Engineer: This site on a Bacillus DNA-binding protein mixes aromatic and aliphatic side chains with acidic and basic ones, so a binder must cover greasy surface while accommodating the charges beside it.

The target is: MLHAVMQEQQYWKGQKQKFRKENKKLLISLEPHLYERLEELALYNESLDQIALELVTEGLDYIYMEDVPVQQSHAFQHFIEFELTPFQHKLLQQLAIKRGCSARKMAYTILRFMLKTK

The starting minibinder, 81 residues long, is: SEEGMSPEEREKQRQLNILFPQYRKSLEEGISVMVQIALIERSPEAGTPEGQRELERLRAEDQRKKAEFMSIKSQIRALFQ

Modelled complex:
Amino acid sequence: MLHAVMQEQQYWKGQKQKFRKENKKLLISLEPHLYERLEELALYNESLDQIALELVTEGLDYIYMEDVPVQQSHAFQHFIEFELTPFQHKLLQQLAIKRGCSARKMAYTILRFMLKTK
Amino acid sequence: SEEGMSPEEREKQRQLNILFPQYRKSLEEGISVMVQIALIERSPEAGTPEGQRELERLRAEDQRKKAEFMSIKSQIRALFQ
Repeated sequence: MLHAVMQEQQYWKGQKQKFRKENKKLLISLEPHLYERLEELALYNESLDQIALELVTEGLDYIYMEDVPVQQSHAFQHFIEFELTPFQHKLLQQLAIKRGCSARKMAYTILRFMLKTK
Repeated sequence: SEEGMSPEEREKQRQLNILFPQYRKSLEEGISVMVQIALIERSPEAGTPEGQRELERLRAEDQRKKAEFMSIKSQIRALFQ
């Protein structure tokens, strides 16, 4: 049921907001078509940085369960800044260690994957 | 206690307060197992019988952790049905 899926997604959104002390910031860039896709997902008054964080947070589940290939990032003119809790940052760093890449590249990989499947 | 919440809504919140820490712990532990596998696979130990035995153990643990994680997520999903 779509209603139940929306309620579950709202619950997960609420859980990611905890423990804001000592948050870590990561900056990535997106190619234009992915940035436009992100804009299409934003509702009135929603921050693109926040929507991207929600996608990356949700995507941690998929990356844990799926073997998504690490993606090369390039310098683009559309920037997204993630404000990660210490827990989110730790998980991202561990995934990056598993993949032999930087945490920034891991975050880009997850966001790109989620934008292409949404 | 939350006034205006039905008994059903209160029970749902109680269960979520139990399940969310389990979800976080399971995700963290599952990723840790995956990291351990990757680190051994990159090491000289990967070519030894001892390393291969440890990889076998960790891969079985990886499957158990993933099943555990999916069970916790299924329980959480059921609360919204």

Analyst: All the structures and outcomes here are model predictions, untested by experiment. Mutations are always in the binder, which meets the target with two helices.

Engineer: With the start as the current lead, what do p.Glu28Leu and p.Arg42Glu do together?

Analyst: The mutant comes out far behind in the prediction, with no reliable placement. Both positions are on the first helix. Glu28 forms a salt bridge to target Lys90, and Arg42 hydrogen-bonds to the target backbone at Ile97 and Lys98. Losing either could matter.

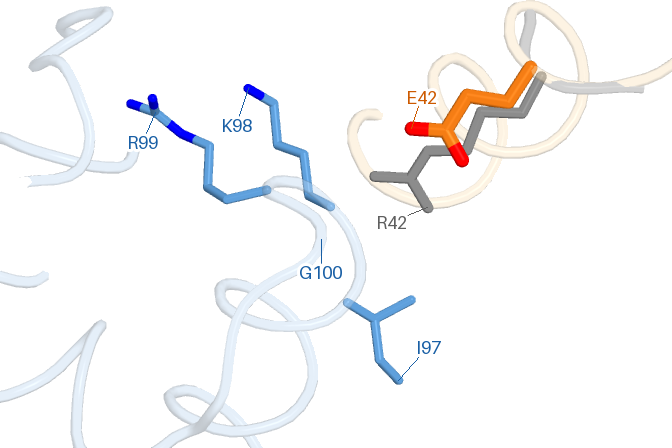
p.Arg42Glu overlaid on the earlier pose, with the old side chain gray, the new one orange, and target Ile97 to Gly100 blue. Each close-up shows one of several predicted models, with close polar atoms joined by dashes; a bond that most other predictions lack is treated as absent in the text.

Engineer: And p.Phe20Leu with p.Arg42Pro?

Analyst: That pair is computed to be unfavorable. On the first helix, Phe20 lies against target Tyr11, Trp12 and Gln15, whereas leucine meets target Glu8. Proline loses the backbone bonds and may strain the helix, but the two mutations' effects cannot be separated.

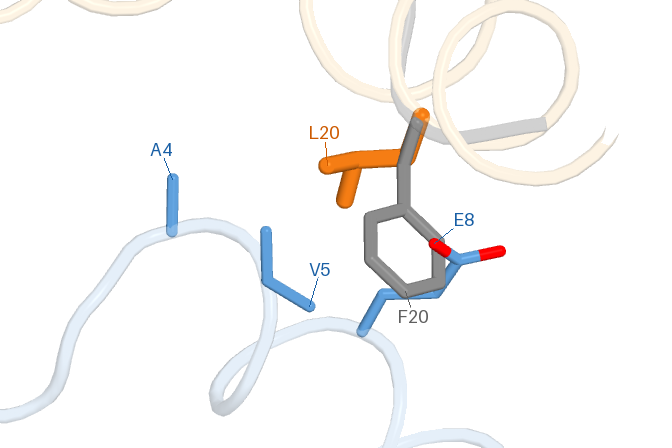
p.Phe20Leu near target Ala4, Val5 and Glu8, with the old binder overlaid on the new pose.

Engineer: What about p.Lys66Tyr, on the second helix?

Analyst: It is computed to be strongly unfavorable. Lys66 rests against target Tyr64 and Met65, and the mutant has no dependable bound arrangement. Perhaps a rigid ring cannot fit where the flexible chain does.

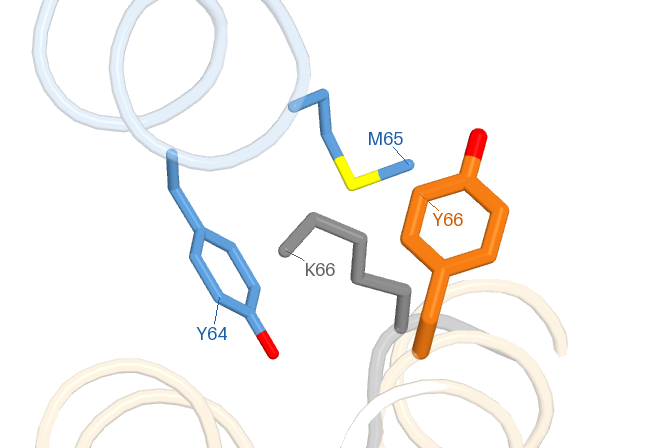
p.Lys66Tyr overlaid on the earlier pose, beside target Tyr64 and Met65.

Engineer: Further along that helix, p.Arg77Asp?

Analyst: It comes out about level and is not kept. A salt bridge to target Glu8 gives way to hydrogen bonds with target His3 and Gln7, possibly an even trade.

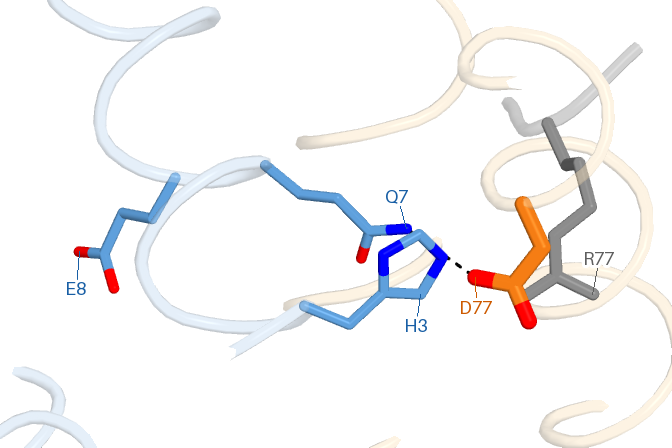
p.Arg77Asp with target His3, Gln7 and Glu8.

Engineer: How does p.Met34Leu fare, on the first helix?

Analyst: It comes out ahead in the prediction and becomes the current lead. Both side chains touch target Tyr64 and Lys98, so leucine may simply fit with less flexibility to lose. Elsewhere, binder Arg24 gains a hydrogen bond to target Gln15, while binder Arg77 loses its salt bridge.

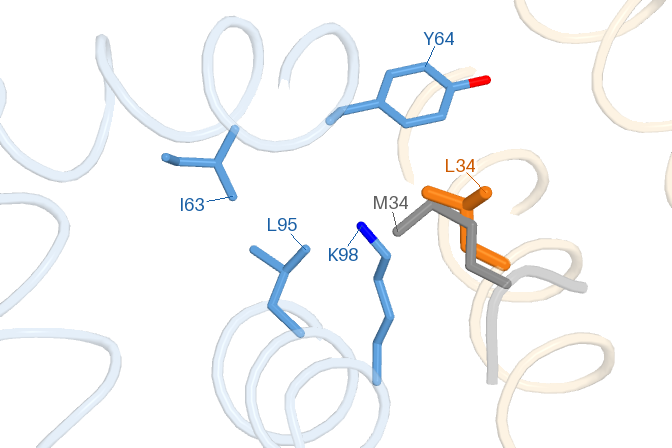
p.Met34Leu among target Ile63, Tyr64, Leu95 and Lys98.

Engineer: And p.Leu39Pro, on the same helix?

Analyst: This mutant comes out far behind. Leu39 touches target Ile97, while proline makes no lasting contact. Lacking a backbone amide hydrogen, it probably disturbs the helix near binder Arg42.

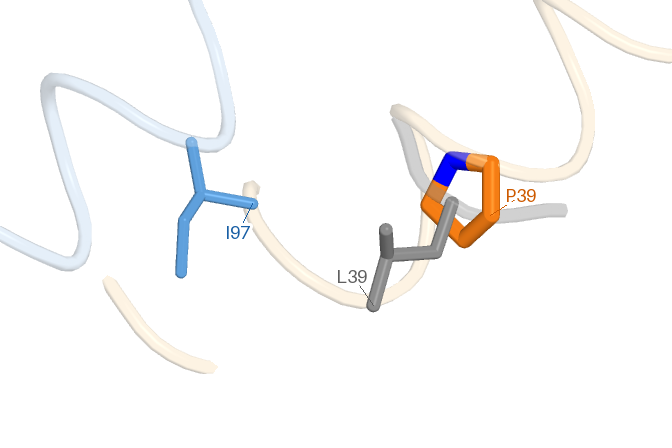
p.Leu39Pro beside target Ile97.

Engineer: What does p.Arg42Glu do alone?

Analyst: It is computed to be strongly unfavorable, leaving no credible placement. Arginine reaches the backbone of target Ile97 and Lys98, at a helix end. Exposed carbonyls there should welcome a positive hydrogen-bond donor and repel a carboxylate.

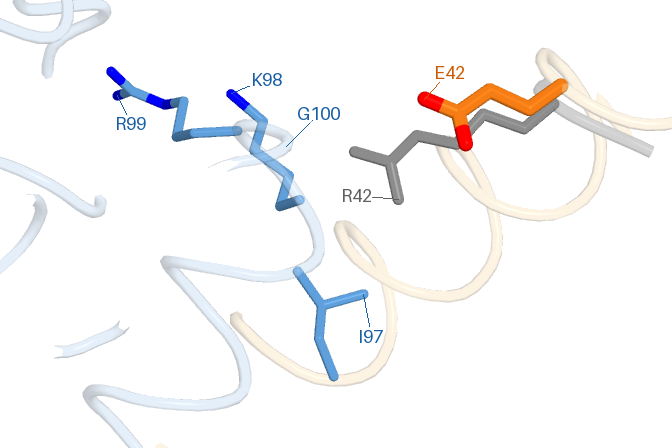
p.Arg42Glu facing target Ile97, Lys98, Arg99 and Gly100.

Engineer: Suppose p.Leu34Met is combined with p.Lys66His?

Analyst: The combination comes out far behind in the prediction. Methionine still meets target Tyr64 and Lys98, but histidine only grazes Tyr64 and gives up lysine's contact with target Met65. The hydrogen bond from binder Arg24 also disappears. Undoing the earlier gain probably contributes, so histidine's share is uncertain.

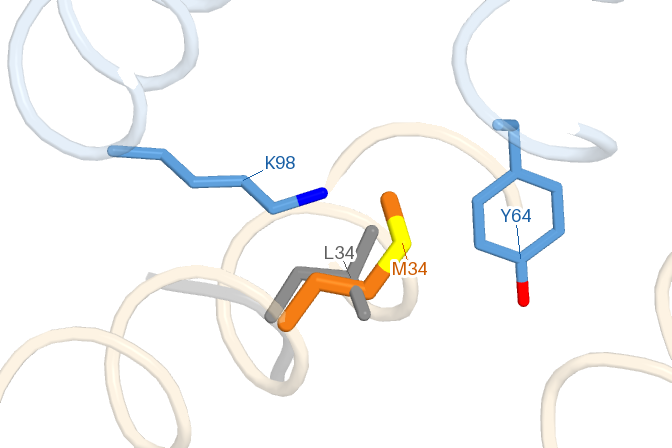
p.Leu34Met with target Tyr64 and Lys98.

Engineer: What happens with p.Arg42Met?

Analyst: That is computed to be highly unfavorable, and where the binder sits becomes uncertain. Methionine is long but cannot donate arginine's hydrogen bonds to the target backbone, suggesting that avoiding negative charge is not enough.

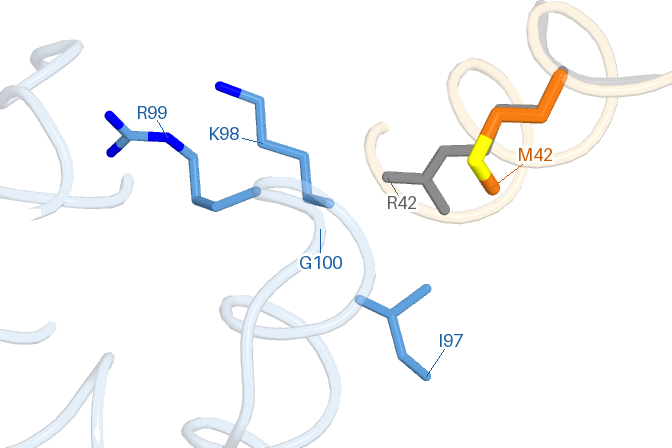
p.Arg42Met near target Ile97 to Gly100.

Engineer: And p.Arg42Lys?

Analyst: It comes out behind, though less severely. Lysine keeps the positive charge and the backbone hydrogen bond to target Ile97, but loses the one to Lys98. Arginine's broad guanidinium group seems better able to span both carbonyls than a single amino group.

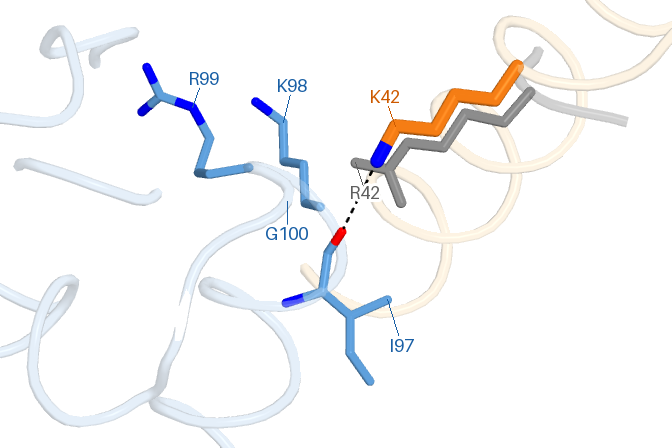
p.Arg42Lys beside target Ile97 to Gly100.

Engineer: How about p.Arg42Asp?

Analyst: In the prediction it comes out far behind, without a trustworthy bound structure. Aspartate is short and negative, so it presumably forfeits both backbone bonds while bringing an unsuitable charge to the end of the target helix.

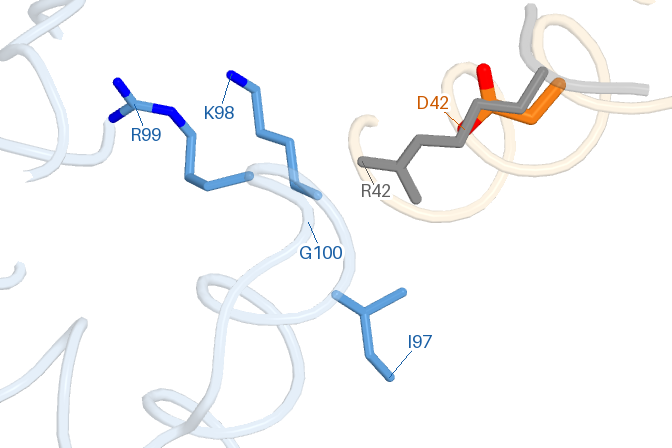
p.Arg42Asp with target Ile97 to Gly100.

Engineer: What does p.Leu27Val do, midway along the first helix?

Analyst: It is computed to be strongly unfavorable. Leu27 sits against target Tyr64 and Leu91, and with valine the binder cannot be placed reliably. Valine is also hydrophobic, but it is shorter and less suited to helices, so it may leave a gap in the middle of the interface.

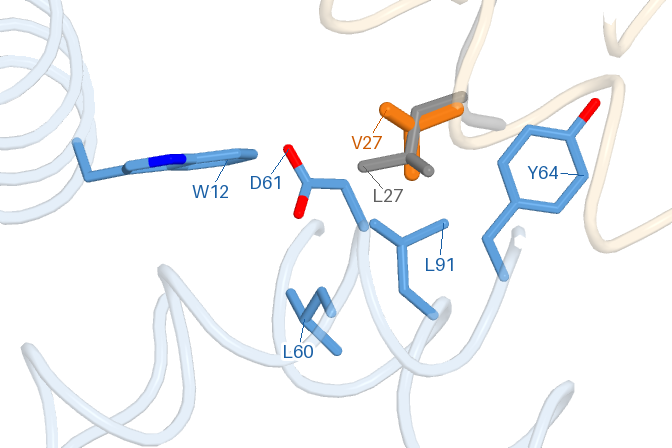
p.Leu27Val overlaid on the earlier pose, among target Trp12, Leu60, Asp61, Tyr64 and Leu91.

Engineer: And one mutation on each helix, p.Arg24Leu with p.Phe80Arg?

Analyst: This pair is computed to be favorable, and both join Leu34 in the current lead. Leu24 gives up the hydrogen bond to target Gln15, keeps Tyr11 and Phe87, and adds Trp12, an aromatic cluster that plausibly suits a nonpolar side chain. Arg80 trades packing against target His3, Ala4 and Gln7 for a hydrogen bond to Gln7. Neither mutation can take the credit alone.

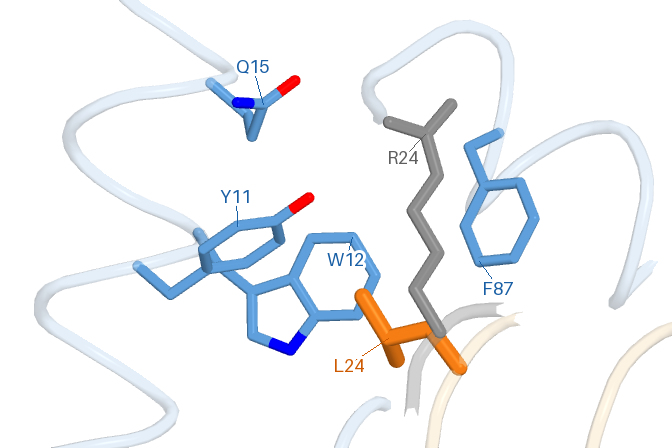
p.Arg24Leu among target Tyr11, Trp12, Gln15 and Phe87.

Engineer: How does p.Leu34Trp compare?

Analyst: It comes out behind the current lead. Tryptophan retains target Tyr64 and Lys98 and also reaches Ile63 and Leu95, so the contacts do not explain the setback. The large ring may crowd the site.

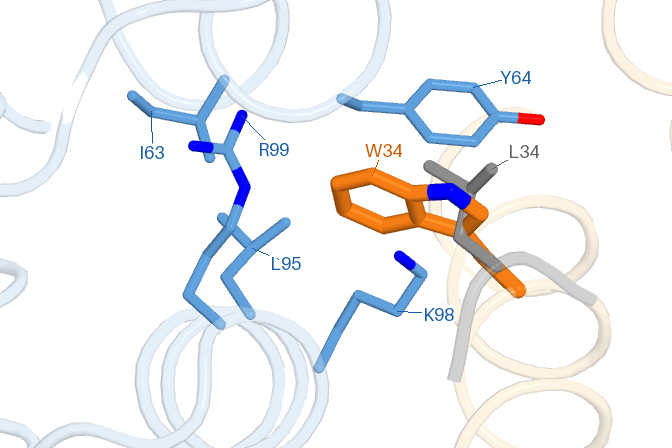
p.Leu34Trp with target Ile63, Tyr64, Leu95, Lys98 and Arg99.

Engineer: What about p.Tyr23Arg together with p.Phe69His?

Analyst: Together they are computed to be unfavorable. On the first helix, Arg23 replaces tyrosine's hydrogen bond to target Asp61 with salt bridges to Glu8 and Asp61. On the second, Phe69 covers target Asp61, Tyr64 and Met65, whereas histidine hydrogen-bonds to Asp61, keeps Tyr64 and loses Met65. Lost nonpolar packing might outweigh the polar gains, though either mutation could be responsible.

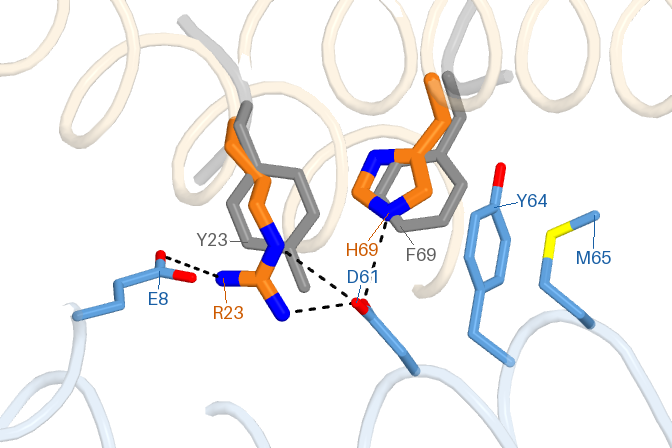
p.Phe69His and p.Tyr23Arg with target Glu8, Asp61, Tyr64 and Met65.

Engineer: And p.Phe69Ile by itself?

Analyst: The mutant comes out behind in the prediction. Isoleucine holds target Tyr64 and Met65 but no longer reaches Asp61, and binder Leu27 loses touch with target Leu91. The flat phenyl ring may fill this space better than a branched chain.

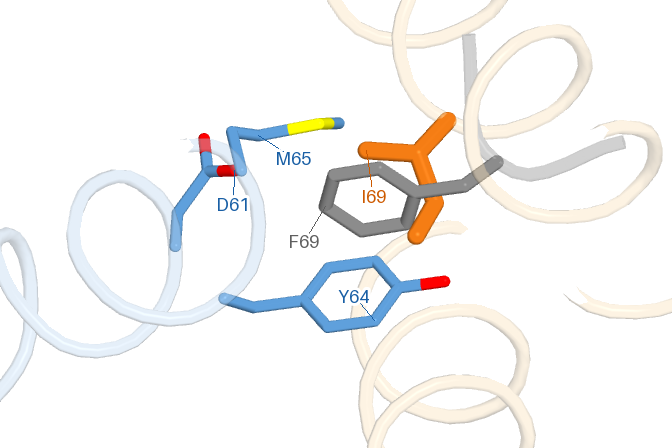
p.Phe69Ile beside target Asp61, Tyr64 and Met65.

Engineer: Back on the first helix, p.Phe20Trp?

Analyst: It is computed to be roughly neutral and is not carried forward. In the current lead Phe20 leans on target Glu8 and Tyr11, while tryptophan finds no consistent partner. That suggests these particular contacts contribute little.

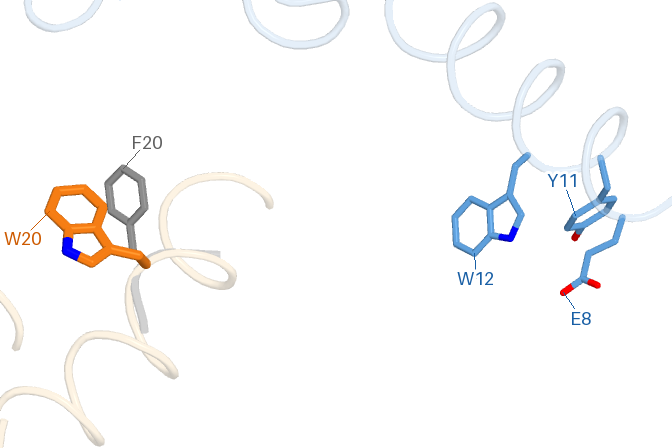
p.Phe20Trp near target Glu8, Tyr11 and Trp12.

Engineer: What does p.Val35Met do, on that same helix?

Analyst: It comes out about even, so valine stays. Both residues touch target Gln94, and methionine extends to Ile97. The cost of ordering a longer chain may offset the added contact.

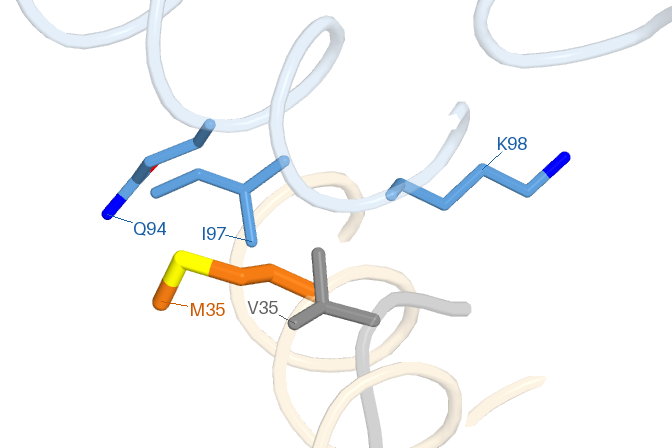
p.Val35Met with target Gln94, Ile97 and Lys98.

Engineer: And p.Tyr23Lys?

Analyst: This mutant comes out ahead in the prediction and becomes the current lead. Tyrosine's hydrogen bond to target Asp61 gives way to salt bridges with both Glu8 and Asp61, so a positive charge appears to suit this acidic pair. Arginine makes the same bridges, which hints that p.Phe69His is the liability in that double mutant, without proving it.

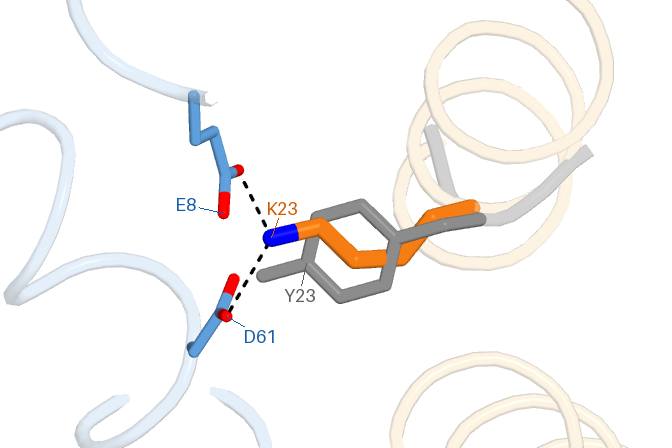
p.Tyr23Lys with target Glu8 and Asp61.

Engineer: Which design ranks highest overall?

Analyst: The one carrying p.Tyr23Lys, p.Arg24Leu, p.Met34Leu and p.Phe80Arg. It comes out far ahead of the start, with a confidently predicted interface.

Its sequence is: SEEGMSPEEREKQRQLNILFPQKLKSLEEGISVLVQIALIERSPEAGTPEGQRELERLRAEDQRKKAEFMSIKSQIRALRQ

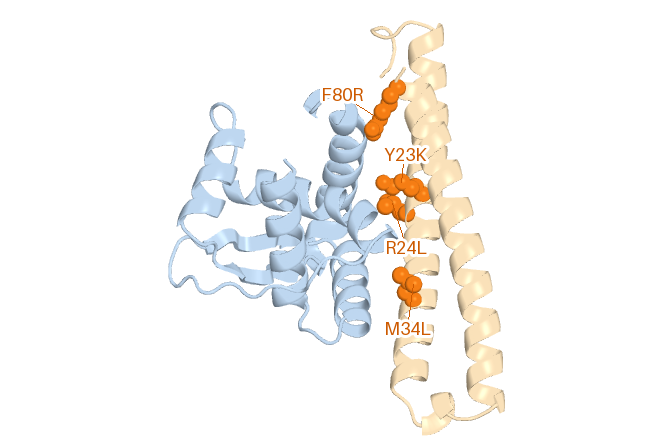
The whole final complex, with the target pale blue, the binder pale orange, and side chains that differ from the start as orange spheres.

Engineer: So what does this target want from a binder?

Analyst: The predictions favor a closely fitted nonpolar stripe on the first helix. Binder Leu24 meets target Tyr11, Trp12 and Phe87, while binder Leu27, Ile31 and Leu34 gather around target Tyr64. From the second helix, the ring of Phe69 and the flexible chain of Lys66 cover target Tyr64 and Met65.

Around that core, they favor well-placed positive charges: arginine at binder position 42 for the backbone of target Ile97 and Lys98, and lysine at 23 for target Glu8 and Asp61. Binder Glu28 and Lys73 keep salt bridges to target Lys90 and Asp61 respectively, though neither is varied alone. Binder Arg80 ends up merely touching target Ala4, so its role is unclear, and binder positions 20, 35 and 77 each tolerate a substitution.

In the binder, the predictions argue against replacing Arg42, even with lysine, and against proline late in the first helix. They also disfavor shortening Leu27 to valine, enlarging Leu34 to tryptophan, putting a ring at 66, or giving up phenylalanine at 69.